# Editing a Minibinder Against a Synechococcales Dehydrogenase

Target, a dehydrogenase from Synechococcales (possibly one domain of it): MNRASFLVLAAACSVSLWRPAVAMAPRPPLSDPITGPRSALTKDWIGRQQPGLGIPILILAGHADSQGIAGSGTSGEAVDLLGQAPMDPRMRDELFWNRLVAIRVVQMGRQQGLNIRYYQPPLLRIDNADDPRTNWSVGRRHVRRGGYALEVHFDAYGPDGYGSGLIPRLSPGPNRLDEGLAASFGPFPLRFRGGLGGPRRGISLLEVGKLEGDLERRLRDPRTRESTIDAIALRVVTSMRGSLVSGHDPLAPAPGELSSQRPAARRAPQDPRPSASPAGV

Starting binder: SREELDREMGELKMERKLVADVIFELPGEEKRRLSREHEEFEEELREIAREALRADEEELERLRERVRRLHERFGERLRDLVEILRRRQ

The predicted pose of the binder on its target:
């Protein structure tokens, strides 16, 4: 199925499912100050294949190359509803926070021994989705080399958001890293993930939580910003590290066998300078 | 009620994510036109959300009617998008 045929099928499925959902009595969701309410992990998520300990992990900031395109990220409750200034006028607030979280995840992940790196597209808007510099292209290439790619997002405030959750990659299928992240943030309620550009390319998406309320206030307050970003990043890193060191996955490699995937992360150096070190952060 | 408005506004969330990704994959003038139309749709939803912060019950019912009209227009736009994609086959 080529790209255009896949998009037509996904869009047609979306139209046919527009009917209001029949209300069911849901179980109370898990909740905490980072995620807000979230879904519990279900049995179909358990027992995913464990990747090698040295799997190269790529972290991407959602919407980093699509600023100025409608529907590409949220500005958050503070900007859209409460009249506050954006954190950076060149981008929607979601991207501003996605970048800070992604960078912190990589910093903490390296400190805890993960084979992990950050990628930032060189332009805030790249009009051709197939351009080799887009998150989608870089992530797809990384996954084709046997790596794991995660794109960080915050969900919209209010009724436009579902909240926290992991949207797993489509092909290759989800692995133990996806299971661990979904355990910590919930599985995102998914219809049509096959039509989403990231998951179709093997990139999993993490919605940290809604960009609203107490979470957004703590992010926007300079006194609590760093500790809030640290708490989010620590949950991501702890989830991923736990997924790589667990020994009881029935699909795990035999005891004593270690993955040799660590060298793949060193094959694509760009410039010697770190591209993800914004001044003043 | 406010709860009913909130639910109704949220019912198209996944379709909106899908449409945004599909528009991003389109080239040229179709991308620019559809992007403008989708931004107008998103701005109307933001306006409704801002008005709802202080709406009384009568105002909430008028906002729900606006949301129903937006659902109809979005449905028409989604059908148009599918047709554009089919022609590119």
């Amino acid at each position: 199925m080529n790209r255009a045929s896949f998009l037509v099928l996904a869009a047609a499925c979306s139209v046919s499912l527009w009917r209001p959902a029949v209300a069911m009595a849901p179980r109370p969701p898990l909740s905490d100050p980072i995620t807000g309410p979230r879904s519990a992990l279900t049995k179909d998520w358990i027992g995913r294949q464990q990747p090698g300990l040295g799997i190269p992990i790529l972290i991407l900031a959602g919407h980093a190359d699509s600023q100025g395109i409608a529907g590409s990220g949220t500005s958050g409750e503070a900007v859209d509803l409460l009249g506050q200034a954006p954190m950076d006028p060149r981008m929607r607030d979601e991207l501003f926070w996605n970048r800070l979280v992604a960078i912190r995840v990589v910093q903490m992940g390296r400190q805890q021994g993960l084979n992990i790196r950050y990628y930032q597209p060189p332009l805030l808007r790249i009009d051709n989705a197939d351009d080799p510099r887009t998150n989608w292209s870089v992530g797809r290439r990384h996954v084709r080399r046997g790596g794991y790619a995660l794109e960080v997002h915050f969900d919209a405030y209010g009724p436009d958001g579902y909240g926290s959750g992991l949207i797993p990659r489509l092909s290759p299928g989800p692995n133990r890293l996806d299971e661990g992240l979904a355990a910590s943030f919930g599985p995102f309620p998914l219809r049509f993930r096959g039509g989403l550009g990231g998951p179709r390319r093997g990139i999993s998406l993490l919605e940290v939580g809604k960009l609203e309320g107490d979470l957004e206030r703590r992010l926007r307050d300079p006194r609590t910003r760093e500790s809030t970003i640290d708490a989010i990043a620590l949950r991501v890193v702890t989830s991923m590290r736990g997924s790589l060191v667990s020994g009881h996955d029935p699909l795990a490699p035999a005891p004593g066998e270690l993955s040799s995937q660590r060298p793949a992360a060193r094959r694509a150096p760009q410039d010697p300078r770190p591209s993800a070190s914004p001044a003043g952060v | 009620s406010r709860e009913e408005l909130d639910r109704e506004m949220g019912e198209l969330k996944m379709e909106r994510k899908l449409v945004a990704d599909v528009i991003f994959e389109l080239p040229g003038e179709e991308k620019r036109r559809l992007s403008r139309e989708h931004e107008e749709f998103e701005e109307e939803l933001r306006e409704i959300a801002r008005e709802a912060l202080r709406a009384d019950e009568e105002e909430l019912e008028r906002l729900r009617e606006r949301v129903r009209r937006l659902h109809e227009r979005f449905g028409e736009r989604l059908r148009d998008l599918v047709e554009i994609l089919r022609r590119r086959q």

All structures and binding outcomes here are computed predictions rather than laboratory measurements.

## Candidate 1: H71R

After H71R, the binder was predicted to bind far more loosely. His71, on the binder's third helix, had rested against the target's Trp18, and arginine kept that contact. A compact ring may have suited the indole better than a flexible, charged chain, but the contacts did not explain so large a loss. The starting design remained the baseline.

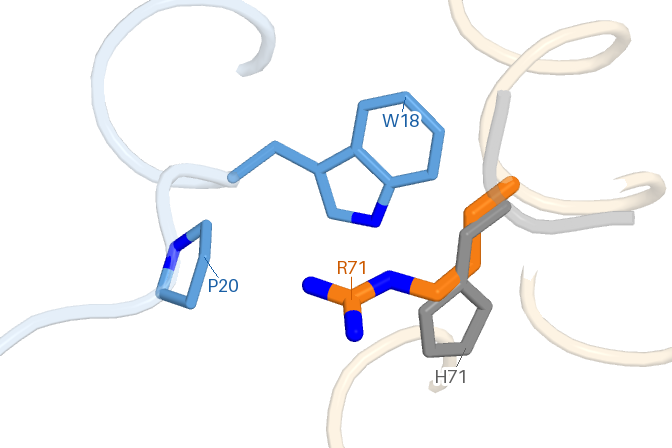
H71R beside the target's Trp18 and Pro20, with the old side chain gray, the new one orange and target residues blue. Throughout, dashed lines are the polar contacts of just the one model drawn; some don't hold up in repeat predictions, and the text doesn't count them.

## Candidate 2: E42K

As a result of E42K, predicted affinity fell sharply. Glu42, on the binder's second helix, had lain near the target's Asp160, so reversing its charge might have been expected to relieve repulsion. Instead, the binder could no longer be placed reliably on the target, leaving no contacts to interpret. The edit was dropped.

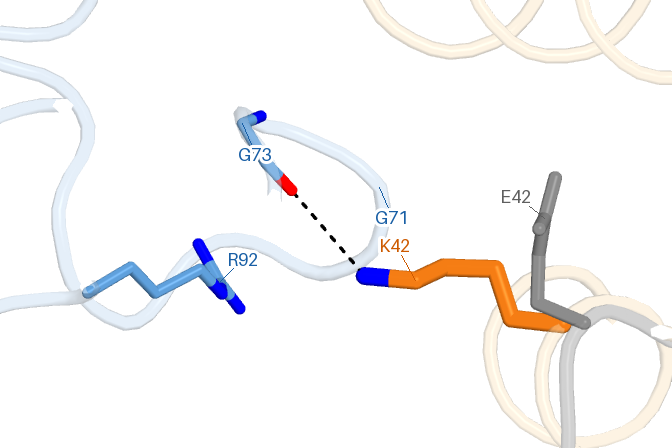
E42K with the target's Gly71, Gly73 and Arg92.

## Candidate 3: F24W

By the model's reckoning, F24W was a gain for binding. Phe24, on the binder's first helix, had nestled against the target's Ser66, Ile69, Ala129 and Trp136. Tryptophan kept these neighbors, reached the target's Asp65 and Thr134, and hydrogen-bonded to the backbone at Ile126 and Asp127.

The larger ring probably filled the site more completely, while its NH supplied a donor that phenylalanine lacks. Elsewhere, the binder's Leu18 met the target's Leu196, and the binder's Ala49 left the target's Leu81. This candidate became the baseline.

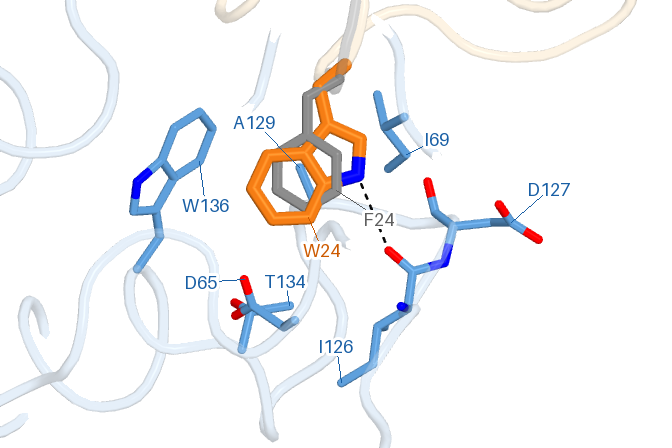
F24W among the target's Asp65, Ile69, Ile126, Asp127, Ala129, Thr134 and Trp136.

## Candidate 4: R68E

When R68E was introduced into the baseline, predicted binding declined. Neither arginine nor glutamate at this third-helix position touched the target consistently, yet the binder settled differently. The charge reversal may have acted indirectly, through the binder's own helices or longer-range electrostatics. It was not kept.

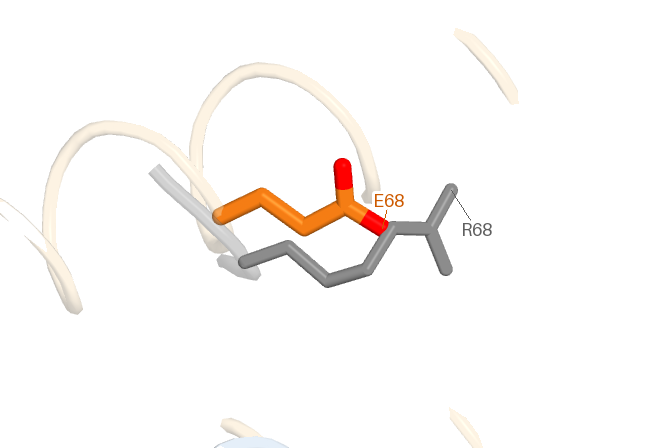
R68E, with no target residue close enough to be drawn.

## Candidate 5: E42S

E42S, on the second helix, strongly disfavored binding in the prediction. In this baseline, the binder's Glu42 only grazed the target's Gly71, but with serine the model found no dependable arrangement of the complex. Since a small neutral residue had now fared badly too, lysine's positive charge was unlikely to be the whole problem. Glutamate stayed.

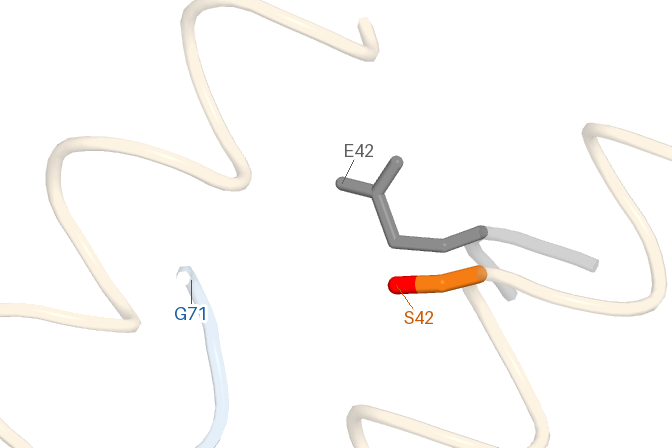
E42S near the target's Gly71.

## Candidate 6: E42K

For E42K, now tried alongside the binder's Trp24, the predicted outcome was a large loss of affinity. The faint contact with the target's Gly71 again gave way to an uncertain placement. Together, the edits at this position suggested that glutamate itself mattered, perhaps by offsetting the target's nearby Arg92, although no such salt bridge was seen. The baseline stood.

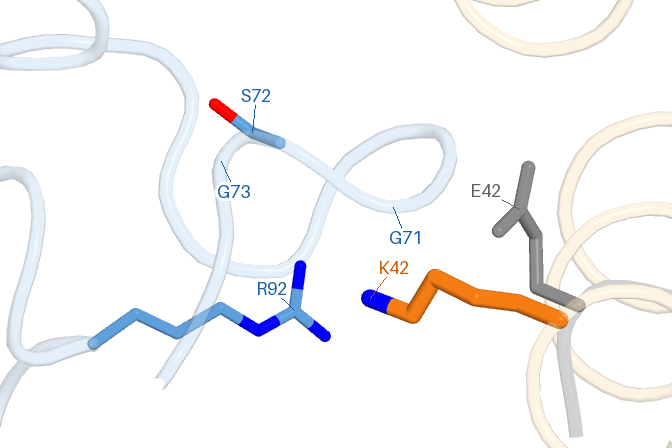
E42K near the target's Gly71, Ser72, Gly73 and Arg92.

## Candidate 7: R50P

After R50P, the binder was expected to bind much more loosely. Arg50, on its second helix, had hydrogen-bonded to the backbone of the target's Asp80 and leaned on Leu81. Proline kept only the Leu81 contact. The binder moved, gaining a backbone hydrogen bond to the target's Tyr162 but losing touch with Ser66 and Leu7.

Proline cannot donate a hydrogen bond and tends to kink helices, and either property could have contributed. The edit was discarded.

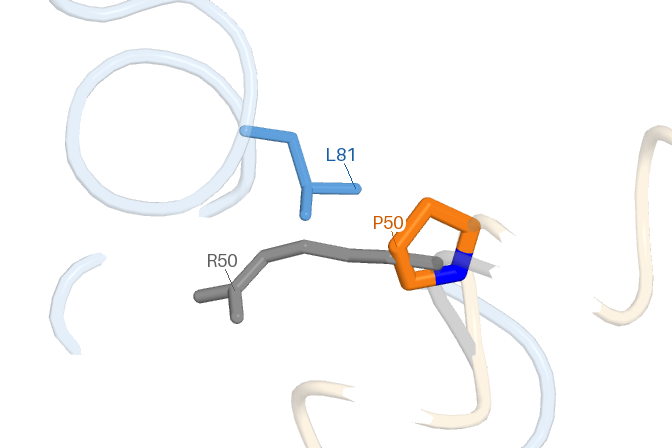
R50P by the target's Leu81, with the old binder laid onto the new pose.

## Candidate 8: H38T

As a result of H38T, computed affinity decreased. Threonine lay against the target's Ala70, as this second-helix histidine had, but the binder repositioned. It gained hydrogen bonds to the target's backbone at Ala70 and Gly71, while its Trp24 lost the bond to the target's Asp127 and its Lys13 left the target's Tyr162. The shorter, branched side chain apparently traded useful contacts for less valuable ones, and histidine was retained.

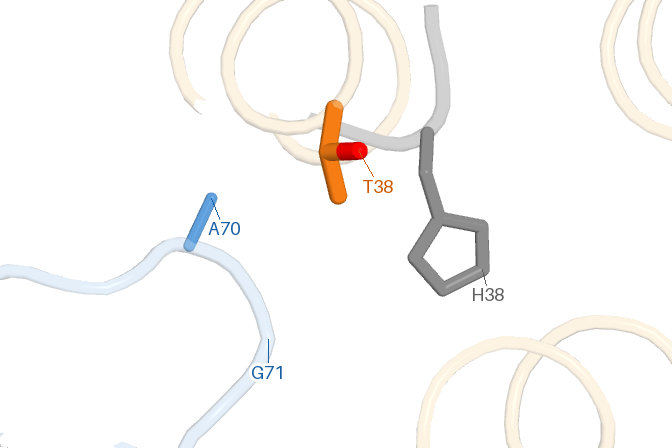
H38T beside the target's Ala70 and Gly71.

## Candidate 9: L18D

In the model's estimate, L18D was a loss for binding. Leu18, on the binder's first helix, had covered the target's Gly195 and Leu196, whereas aspartate reached only Gly195. A carboxylate is costly to strip of water and probably made a poor partner for this nonpolar patch. New contacts from the binder's Met14 and Lys17 to the target's Phe192 did not compensate, so the baseline was unchanged.

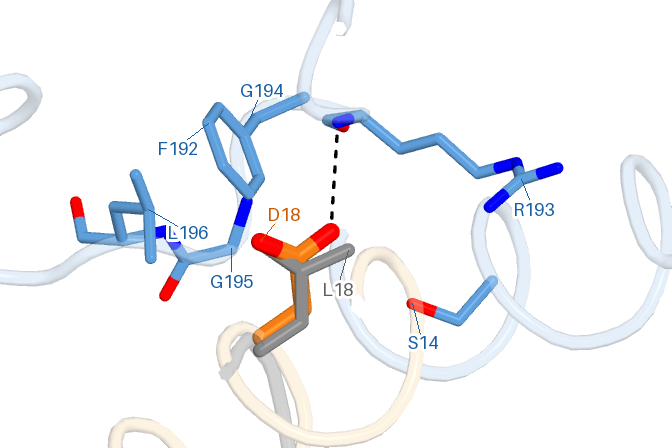
L18D with the target's Ser14 and the stretch from Phe192 to Leu196.

## Candidate 10: K17D

When K17D was made in the baseline, predicted binding deteriorated severely. Lys17, on the binder's first helix, had formed a salt bridge with the target's Glu207. With aspartate, the binder's position became uncertain. The likely cause was that an attraction had become a repulsion in an acidic region that also held the target's Asp155. Lysine was kept.

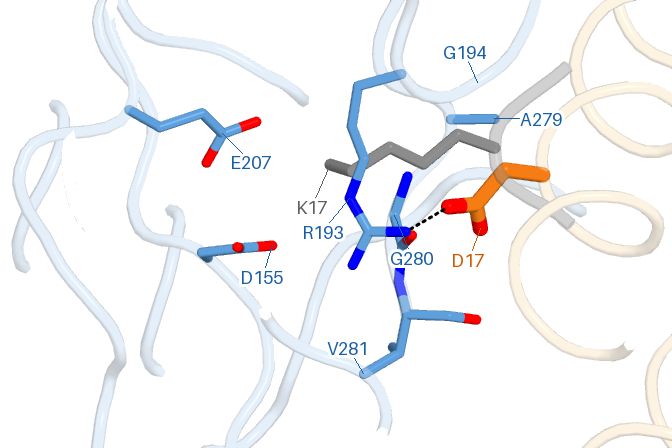
K17D with target residues including Asp155, Arg193, Gly194 and Glu207.

## Candidate 11: R16I

R16I, within the binder's first helix, weighed heavily against binding in the prediction. Arg16 had paired with the target's Asp160, while isoleucine, shorter and uncharged, found no lasting partner. The binder's Lys13 also lost contact with the target's Tyr162, and its Trp24 with the target's Ser66. The salt bridge seemed to be an important anchor, and the edit was rejected.

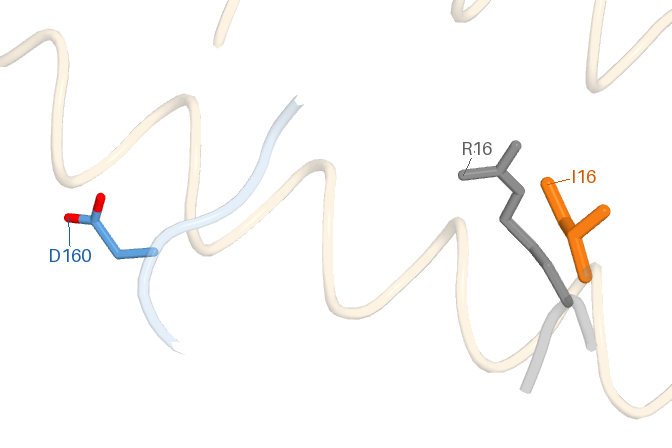
R16I near the target's Asp160.

## Candidate 12: G75R

For G75R, the predicted outcome was a gain of affinity. Gly75, on the binder's third helix, had only brushed the target's Trp18, and arginine made no persistent contact. The binder's Glu39 even parted from the target's Ala70, so the contacts did not explain the gain. Arginine favors helices more than glycine does and may have steadied the fold. This candidate became the baseline.

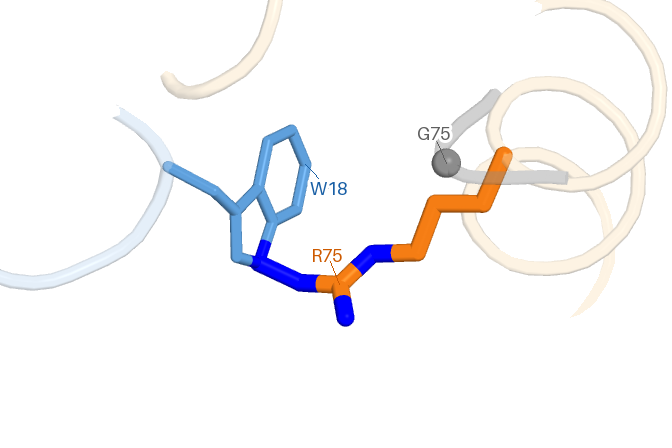
G75R near the target's Trp18.

## Candidate 13: M9R

After M9R, the binder was predicted to bind more tightly. Met9, on its first helix, had rested on the target's Pro159. Arginine preserved that contact and added a salt bridge to the target's Asp160, already paired with the binder's Arg16. A long chain with a charged tip could serve both neighbors.

This apparently outweighed Trp24 losing contact with the target's Ser66 and the binder's Arg46 approaching the target's like-charged Arg92. The edit was carried into the baseline.

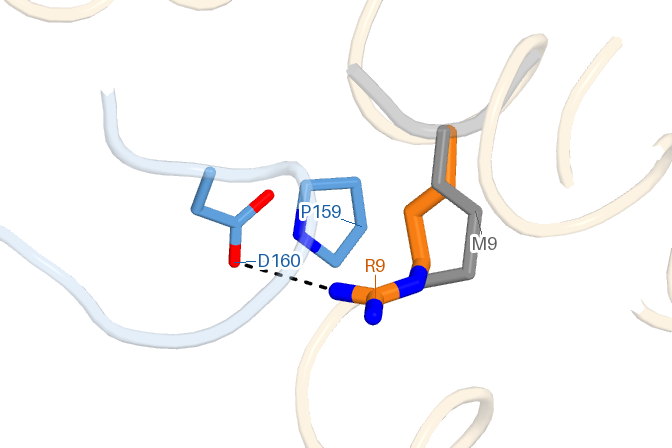
M9R beside the target's Pro159 and Asp160.

## Candidate 14: L12F

With L12F, predicted affinity held roughly level. Neither leucine nor phenylalanine at this first-helix position engaged the target consistently, so the added ring seemingly had little to offer. The binder moved, and its Arg9 lost the bridge to the target's Asp160 while its Val22 left the target's Leu7. The contacts did not show why these losses went unpenalized. The baseline was retained.

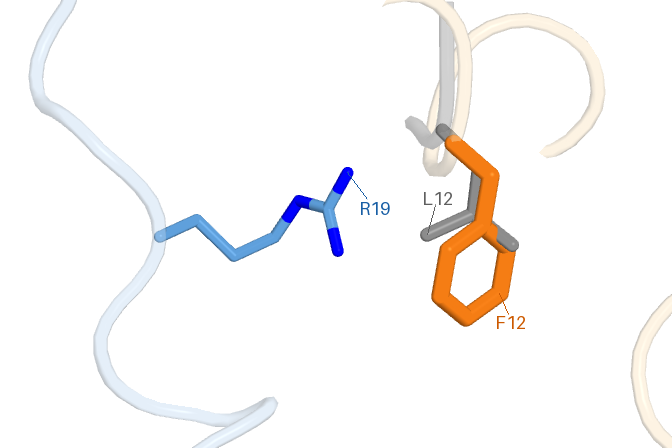
L12F near the target's Arg19.

## Candidate 15: R32H

As modelled, R32H made little difference to binding. Arg32, on the binder's second helix, had no regular partner, and histidine only skimmed the target's Arg125 and Asp127. The binder's Arg75 gained a hydrogen bond to the backbone of the target's Ser14, without evident benefit. The position appeared peripheral, and the edit was not adopted.

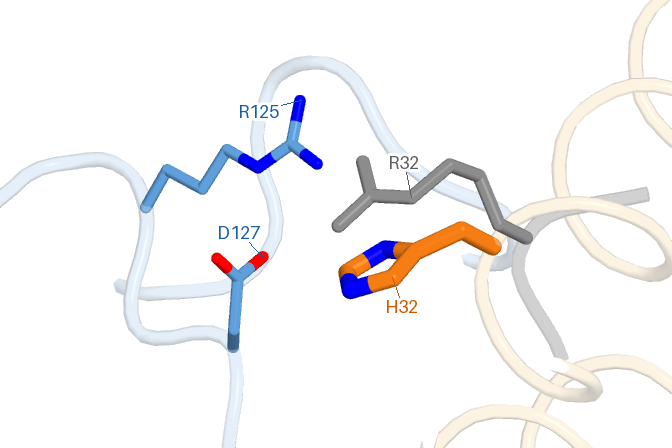
R32H near the target's Arg125 and Asp127.

## Candidate 16: K13M

When K13M was introduced, predicted binding held about steady. Lys13, on the binder's first helix, had hydrogen-bonded to the target's backbone at Pro159 and Gly161 while lying along Asp160, Gly161 and Tyr162. Methionine lost the bonds but kept the packing, suggesting that a long side chain mattered more here than a charged tip. A new contact between the binder's Glu15 and the target's Phe192 may also have compensated. The baseline kept lysine.

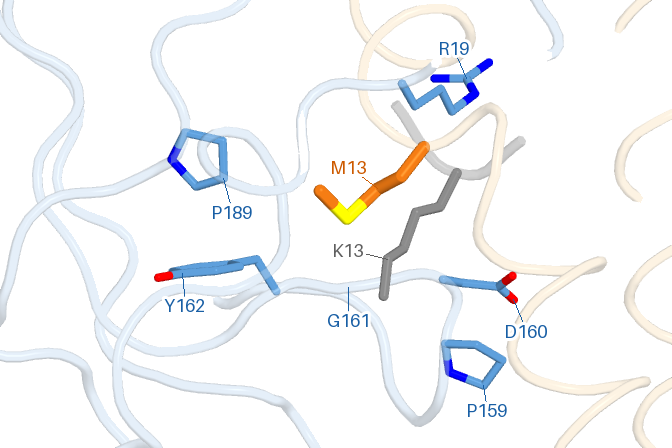
K13M with the target's Arg19, Pro159, Asp160, Gly161, Tyr162 and Pro189.

## Candidate 17: E11Y

E11Y, on the first helix, had an essentially neutral influence on predicted binding. Neither side chain held a contact with the target, which probably explained the indifference, although the binder's Val22 slipped from the target's Leu7. The edit was left out.

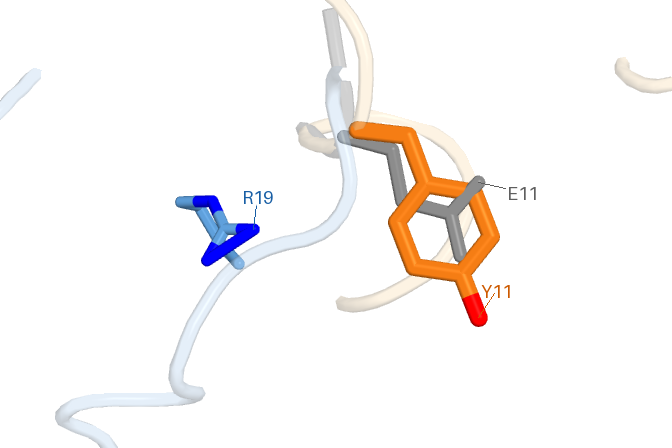
E11Y near the target's Arg19.

## The final design

The best design was candidate 13, combining F24W, G75R and M9R. It was predicted to bind far better than the starting binder, and its interface was modelled with confidence.

Final binder: SREELDRERGELKMERKLVADVIWELPGEEKRRLSREHEEFEEELREIAREALRADEEELERLRERVRRLHERFRERLRDLVEILRRRQ

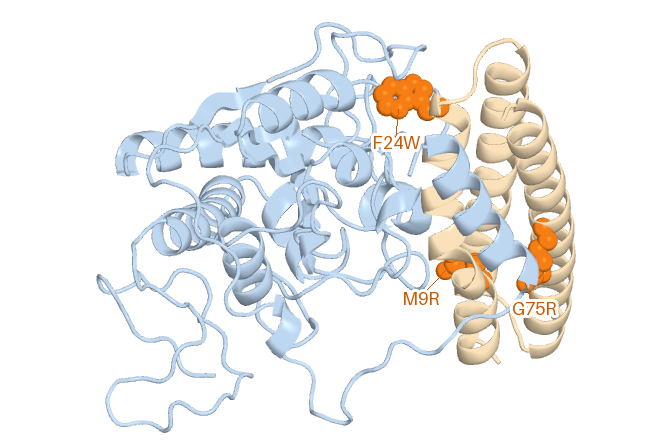
The final complex, with the target pale blue, the binder pale orange and side chains that differ from the start as orange spheres.

## What this target wants from a binder

The predictions favored an interface carried mainly by the binder's first helix. Position 24 preferred tryptophan, a large ring able to pack among the target's Ile69, Ala129 and Trp136 and bond to nearby backbone. Position 18 suited nonpolar leucine against the target's Leu196. Positive side chains at binder positions 9, 16 and 17 matched the target's acidic residues, with the arginines meeting Asp160 and Lys17 meeting Glu207 or, in the final model, Asp155. Position 13 accepted either long side chain, lysine or methionine.

On the other helices, the predictions favored keeping the binder's His38 against the target's Ala70 and its Arg50 against the target's Asp80 and Leu81. They also favored Glu42, Arg68, His71 and Arg75 in the binder, for reasons the contacts left unclear. Other final contacts went untested, including the salt bridges from the binder's Glu25 to the target's Arg3, Arg200 and Arg201.

The predictions argued against aspartate at binder positions 17 and 18, removing the charge at 16, placing proline in the second helix at 50, and replacing Glu42 on the assumption that a lightly contacting residue was dispensable.